# Side-chain changes in a minibinder against a hydroxylase reductase

The target is the reductase component of p-hydroxyphenylacetate 3-hydroxylase from Pseudomonadota. The site consists mostly of strands, with neighboring loops and helices.

Target sequence: MGPELKTAFDQQAFRQALGQFPTGVCVVTCTAEFERLGMTMSSFNCLSLDPPLILFSIDRKAASLSLWEKAEGYAVNVLAENQKEISNRFAKSLSNKWEGTRFAHGQFGAPLLPGVAAVFECIPWAKYDGGDHTLFIAEVKSFSSSVDRMPLVFSKGRYAALQSTEFVAPLWPLDIHY

The 75-residue binder meets it with two helices and their connecting loop.

Starting binder: SDFDEEFIEAFAEARLNLMETHQRLQAEADEANGGGPFPFAPDDPITKAFIQELAAAYIVFNSLFQERLRERAEQ

Predicted structure:
């Protein structure tokens, strides 16, 4: 295979345009040693569909790392568009994240957040040394998703929401007011 | 501000690098499996190498994401 002639695209501009795709927001949760843990992360963490694997990482400087390493189950809670407050709560470094947070008990011991767009319940599959982070690979054992709840998204450095197809602007007779 | 534009560009580049790295590693793993979907397994050397290389890109991407959300949540 000889050298390929590429279209004369501005590849930097093309890469920037591709980078505008929105990113989902999730909170990964677990329980270890009777403590509940949760951390806001991007939902761009699927490793494989078969086997169904996800990954996430925890900074080795995190006080909670040793508890994450002991967890026997995880949940990936894909947040809904109205859950910015939950996202902020689990993004904070030093907050009491679980005070006032409602949750259910998952099948594999992880707390499940109510009202999410989707949830994946997982068990540990493998852990790897990632340098200044520990990598966790989890096998998805069960999942559910809402047909009615639109996901919370992150775009251009900010939270955003997808417009529901049920709430796409009505046909023009209903738009005539403005 | 210029600060927000620097984050947006860095995040977009990290996201693209993660996507490109994942796609390349998947193609190499599938090729090593005779062209069929690679069967990931925890003790497999190809799986370990795959995940270790992917991890570097993932950590950059997710750390930028988490840092930005933490900063906004704490302001």
């Amino acid at each position: 295979m000889g050298p390929e002639l590429k279209t004369a695209f501005d590849q930097q501009a093309f890469r920037q345009a591709l980078g505008q795709f929105p990113t989902g927001v999730c909170v990964v949760t677990c329980t270890a040693e009777f403590e509940r843990l949760g951390m806001t992360m991007s939902s761009f963490n699927c490793l494989s569909l078969d086997p169904p694997l996800i990954l996430f990482s925890i900074d080795r400087k995190a006080a909670s790392l040793s508890l994450w390493e002991k967890a026997e189950g995880y949940a990936v809670n894909v947040l809904a568009e109205n859950q910015k407050e939950i996202s902020n709560r689990f993004a904070k470094s030093l907050s009491n994240k679980w005070e006032g947070t409602r949750f259910a008990h998952g099948q594999f011991g992880a707390p499940l957040l109510p009202g999410v767009a989707a949830v994946f319940e997982c068990i540990p599959w493998a852990k790897y040394d990632g340098g200044d982070h520990t990598l966790f690979i989890a096998e998805v054992k069960s999942f559910s998703s809402s047909v009615d709840r639109m996901p919370l998204v992150f775009s251009k450095g900010r939270y955003a929401a997808l417009q529901s197809t049920e709430f796409v602007a009505p046909l023009w007779p209903l738009d005539i007011h403005y | 501000s210029d600060f927000d534009e620097e984050f947006i560009e860095a995040f977009a580049e990290a996201r693209l690098n993660l996507m490109e790295t994942h796609q390349r590693l998947q193609a190499e793993a599938d090729e090593a499996n005779g062209g069929g979907p690679f069967p990931f397994a925890p003790d497999d050397p190809i799986t370990k190498a795959f995940i270790q290389e992917l991890a570097a890109a993932y950590i950059v991407f997710n750390s930028l994401f988490q840092e930005r959300l933490r900063e906004r949540a704490e302001q």

All structures and binding effects here are computed rather than measured, and may be mistaken. Each mutant is compared with the parent sequence, the best design so far, and its changes carry forward only if it improves on that parent.

## Mutant 1

Binder N17 and F38 only graze target R15 and D50, respectively. Are N to Y at position 17 and F to K at position 38 predicted to strengthen binding?

Result: No, predicted binding is far weaker. The mutant cannot be placed reliably on the target, so contacts offer no explanation and neither change can be singled out.

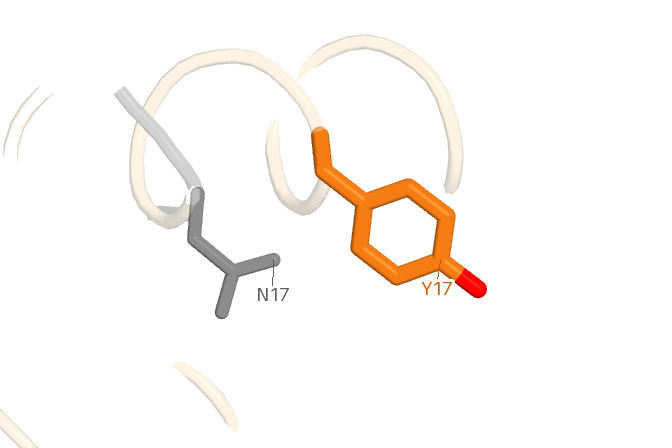
N to Y at position 17, overlaid on the parent's pose, with the old side chain gray, the new orange, and no target residue (blue elsewhere) near enough to draw. Only one of the repeated predictions is pictured each time, with dashes for its possible hydrogen bonds; the text goes by what most predictions agree on, which may be fewer bonds.

## Mutant 2

In helix 2, F61 rests on target S42, while R70 touches target A91 and hydrogen-bonds to S93. What is the predicted effect of F to D at position 61 with R to W at position 70?

Result: Strongly negative. D61 hydrogen-bonds to target S42, and W70 lies against target K92. Helix 1 loses its salt bridge to target R15 and contacts with F21, suggesting a disturbance that spreads across the interface.

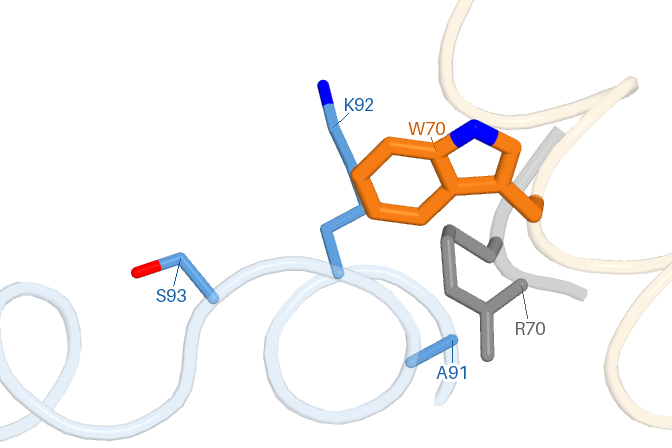
R to W at position 70, with target A91, K92 and S93.

## Mutant 3

F7, in helix 1, sits against target F154 and G157. Is F to I at position 7 expected to improve or spoil binding?

Result: It is expected to spoil it. I7 makes no lasting contact, and binder L16 leaves target G19. Isoleucine probably lacks the ring's reach.

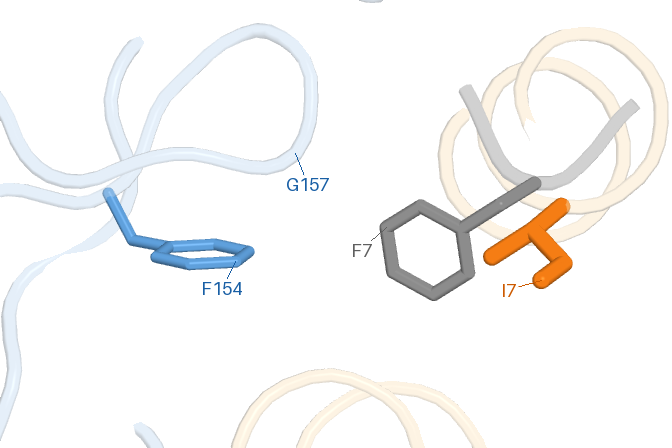
F to I at position 7, with target F154 and G157.

## Mutant 4

The binder's loop residue F40 touches target S48, P51 and W125, while E74 hydrogen-bonds to the target S93 backbone. Is binding predicted to be stronger with F to V at position 40 and E to R at position 74?

Result: No, it is predicted to be weaker. V40 keeps only target P51, and R74 has no steady partner. Either loss could be responsible.

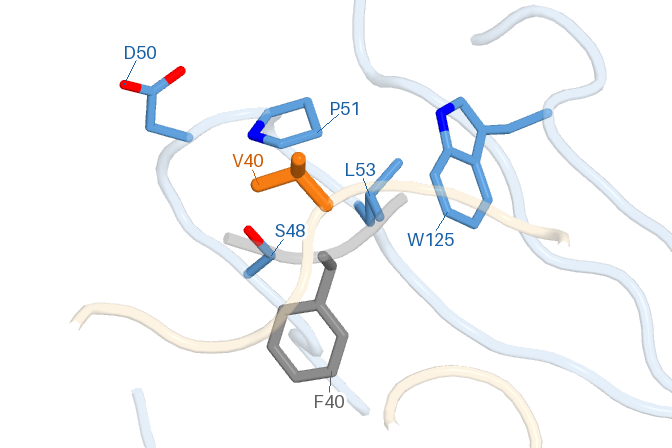
F to V at position 40, with target S48, P51 and W125.

## Mutant 5

Q66, in helix 2, hydrogen-bonds to the target T40 backbone and touches M41. What is the computed effect of Q to L at position 66?

Result: Positive, and the change joins the parent sequence. L66 packs against target T40, and binder Q52 gains a hydrogen bond to the target D129 backbone, though some helix 1 and loop contacts disappear. A nonpolar side chain may let helix 2 settle more favorably.

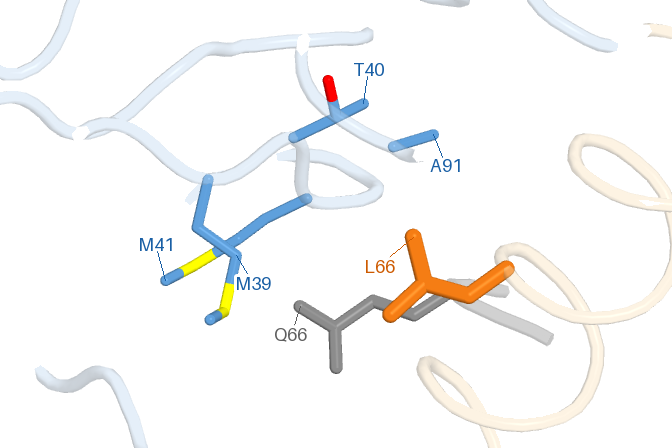
Q to L at position 66, with target M39, T40, M41 and A91.

## Mutant 6

Binder F7 still meets target F154 and G157. Does F to T at position 7 tend to help or harm predicted binding?

Result: It tends to harm it. Like isoleucine, threonine finds no steady contact, suggesting that short branched side chains cannot span this gap, whatever their polarity.

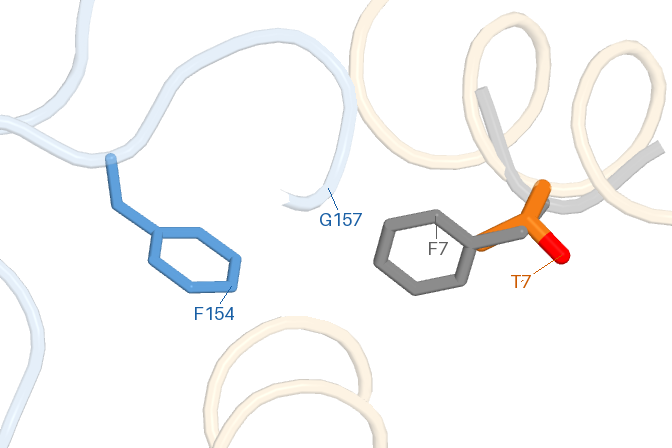
F to T at position 7, with target F154 and G157.

## Mutant 7

Late in helix 2, L69 touches target A91, F154 and Y159, and R72 hydrogen-bonds to the target G157 backbone. Are L to V at position 69 and R to L at position 72 predicted to tighten binding?

Result: Yes, modelled binding is stronger, and both changes carry forward. V69 keeps target F154 and Y159, and L72 also meets Y159. Leucine may suit that aromatic surface, and it removes a positive charge near target R158, but neither change is tested alone.

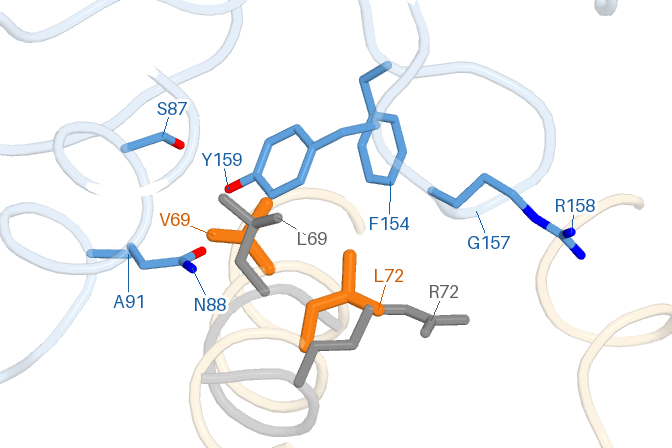
L to V at position 69 and R to L at position 72, with target A91, F154, G157 and Y159.

## Mutant 8

P39, in the binder's loop, has no regular target partner. What is the predicted effect of P to R at position 39?

Result: Neutral. R39 forms a salt bridge with target D50 and touches P51. Lost helix 2 contacts with target L47 and L55 may offset the gain.

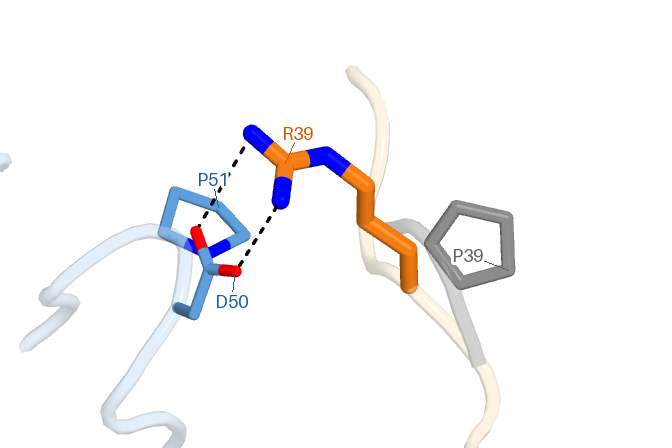
P to R at position 39, with target D50 and P51.

## Mutant 9

In the same loop, A41 only brushes target W125 and Y128. Is A to G at position 41 expected to improve or spoil binding?

Result: It is expected to spoil it. G41 still brushes target W125, but binder F40 loses target L47, S48 and W125, while binder F38 moves onto L47, S48 and L53. Glycine's flexibility probably lets the loop rearrange.

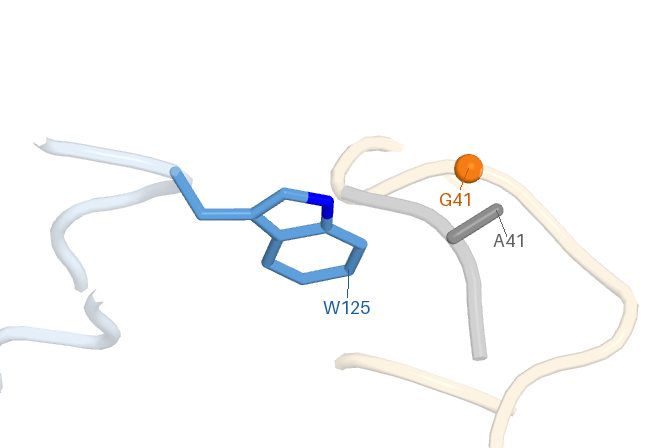
A to G at position 41, with target W125.

## Mutant 10

F65, in helix 2, nestles among target V25, T40, M41, S42 and F154. Is F to I at position 65 predicted to strengthen binding?

Result: No, computed binding is weaker. I65 retains only target S42 and F154, so the smaller side chain likely leaves this pocket underfilled.

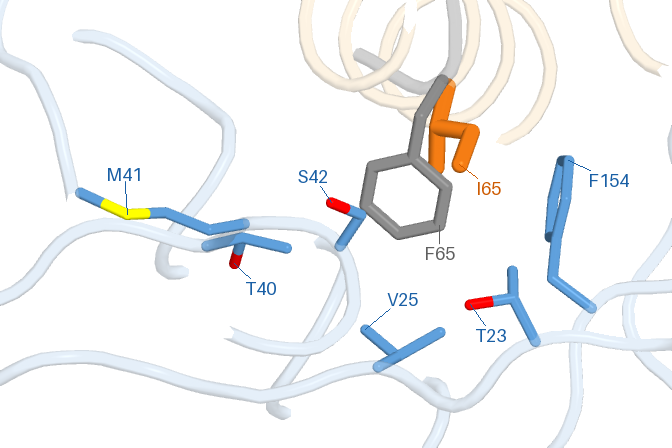
F to I at position 65, with target V25, T40, M41, S42 and F154.

## Mutant 11

A55, in helix 2, rests against target L55 and L135. What is the modelled effect of A to G at position 55?

Result: Positive, and the change enters the parent sequence. G55 hardly reaches those leucines, but binder Y58 gains target S57, binder I59 shifts from S57 to target L135, and binder L66 gains target A91. Although glycine usually destabilizes helices, removing the methyl group may let this one sit closer.

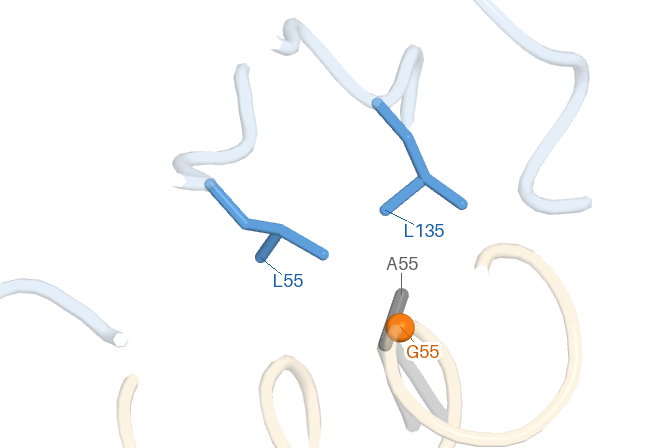
A to G at position 55, with target L55 and L135.

## Mutant 12

Binder F61 touches target T23 and S42, while R70 lies against target A91 and hydrogen-bonds to its backbone. Do F to D at position 61 and R to S at position 70 help or harm predicted binding?

Result: They seem to do neither. D61 hydrogen-bonds to target S42, and S70 keeps the backbone bond. This points to tryptophan as the problem in mutant 2, although the parent sequence has changed since then.

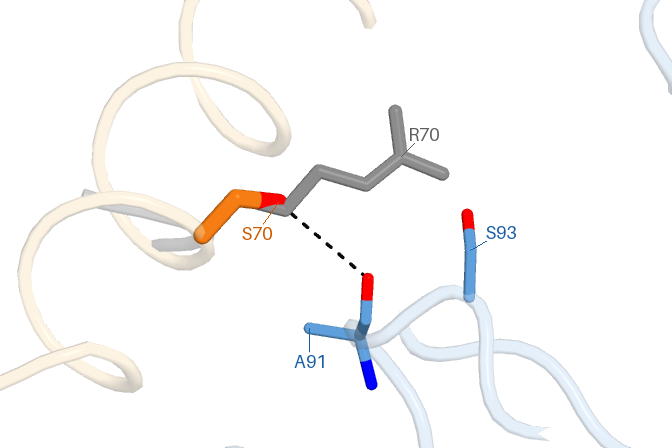
R to S at position 70, with target A91 and S93.

## Mutant 13

H22, in helix 1, skims target N45, C46 and L47. Is H to R at position 22 predicted to give stronger binding?

Result: No, it appears comparable. R22 hydrogen-bonds to the target L47 backbone, which may merely replace a bond to water.

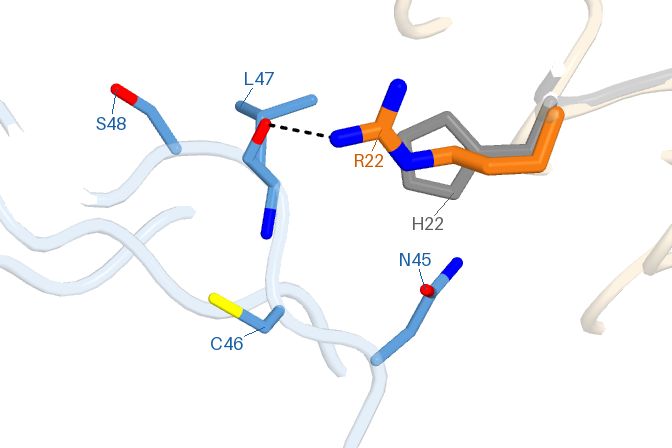
H to R at position 22, with target N45, C46, L47 and S48.

## Mutant 14

Binder V69 contacts target F154 and Y159. What is the predicted effect of V to A at position 69?

Result: Neutral. A69 only lightly touches target A91 and Y159. Neighboring binder side chains may cover the aromatic patch well enough.

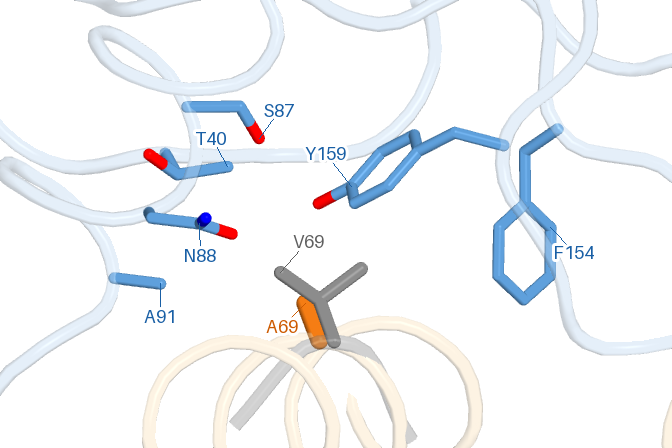
V to A at position 69, with target A91, F154 and Y159.

## Mutant 15

Binder R70 holds target A91 through packing and a backbone hydrogen bond. Is R to V at position 70 expected to improve or spoil binding?

Result: Apparently neither. V70 keeps the packing without the hydrogen bond, suggesting that the bond adds little.

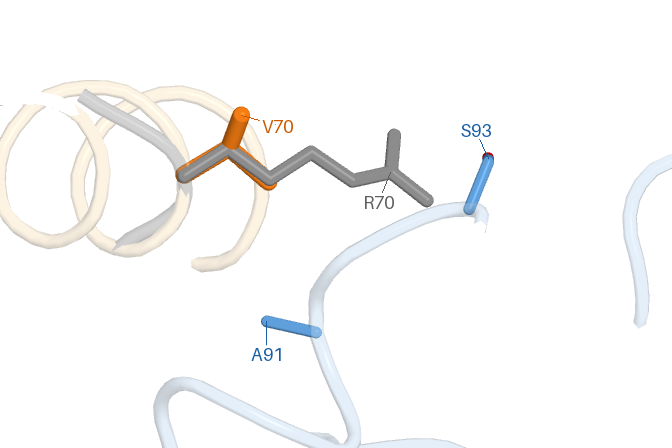
R to V at position 70, with target A91 and S93.

## Mutant 16

R to E at position 70 reverses the charge of the side chain touching target A91. Is this mutant predicted to bind more strongly?

Result: No, it appears comparable. E70 only grazes target A91, and binder L66 loses that contact. Charge seems to matter little here.

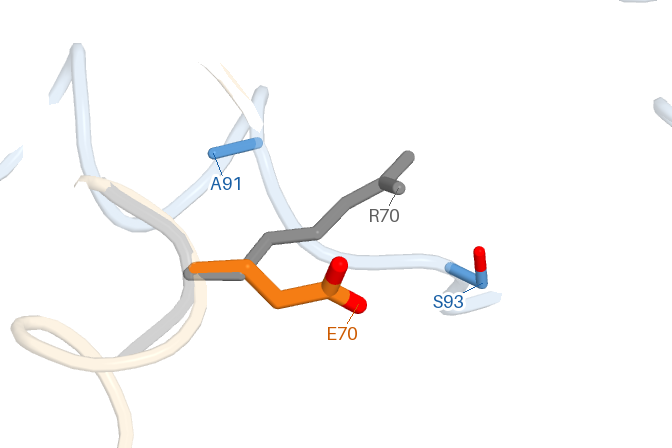
R to E at position 70, with target A91 and S93.

## Mutant 17

I8, in helix 1, leans on target K156. What is the computed effect of I to G at position 8?

Result: Neutral. G8 has no steady contact, and binder R15 loses its hydrogen bond to target P22. Packing against a flexible lysine is probably worth little.

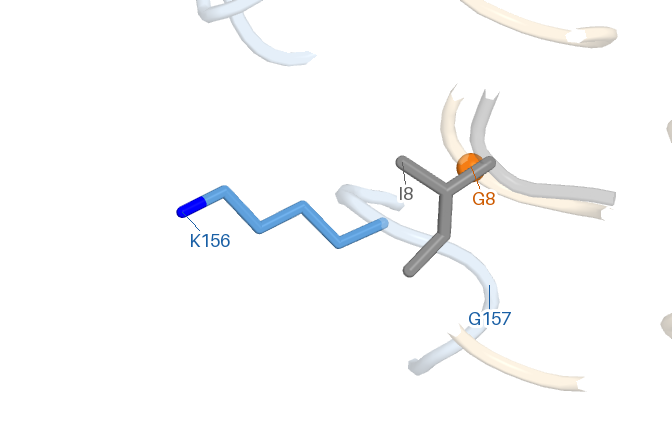
I to G at position 8, with target K156 and G157.

## Mutant 18

R to A at position 70 trims the side chain contacting target A91 to a methyl group. Does it help or harm predicted binding?

Result: It seems to do neither. A70 makes no lasting contact, and binder L66 also leaves target A91, so these contacts appear dispensable.

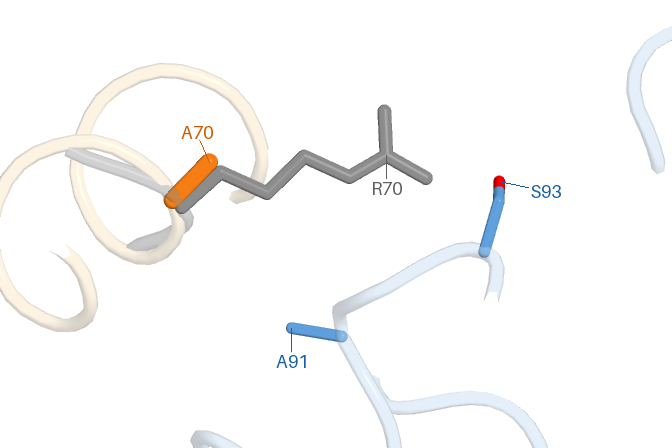
R to A at position 70, with target A91 and S93.

## The final design and the target's preferences

Mutant 11 is the best design, with predicted binding far better than the start's. It carries A to G at position 55, Q to L at position 66, L to V at position 69 and R to L at position 72.

Final binder: SDFDEEFIEAFAEARLNLMETHQRLQAEADEANGGGPFPFAPDDPITKAFIQELGAAYIVFNSLFLERVRELAEQ

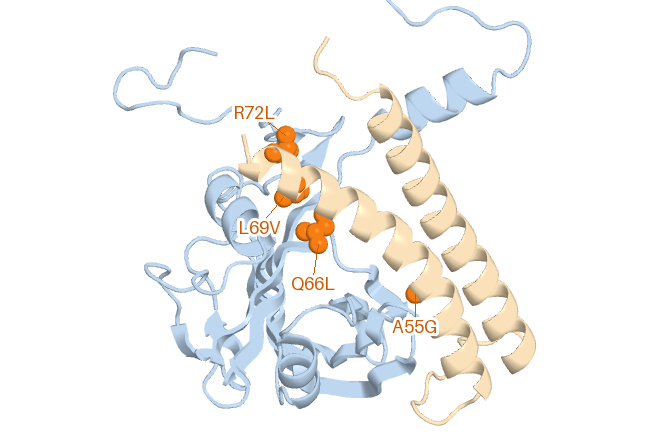
The final complex, with the target pale blue, the binder pale orange and side chains that differ from the start as orange spheres.

The predictions favor phenylalanine at binder position 7, against target F154 and G157, and at position 65, in the pocket around target V25 and M41. Binder F40, against target W125, probably matters too, though it is never changed alone. Along helix 2, they favor glycine at 55, leucine at 66, and valine at 69 paired with leucine at 72, with alanine comparable at 69. Binder R15 and N62 supply hydrogen bonds, and I51 and Y58 supply packing, but these positions are untested.

Binder positions 8, 22 and 39 tolerate the changes tried, and position 70 accepts small side chains or either charge. The predictions argue against short branched residues at 7 or 65, glycine at 41, tyrosine at 17 combined with lysine at 38, and possibly tryptophan at 70.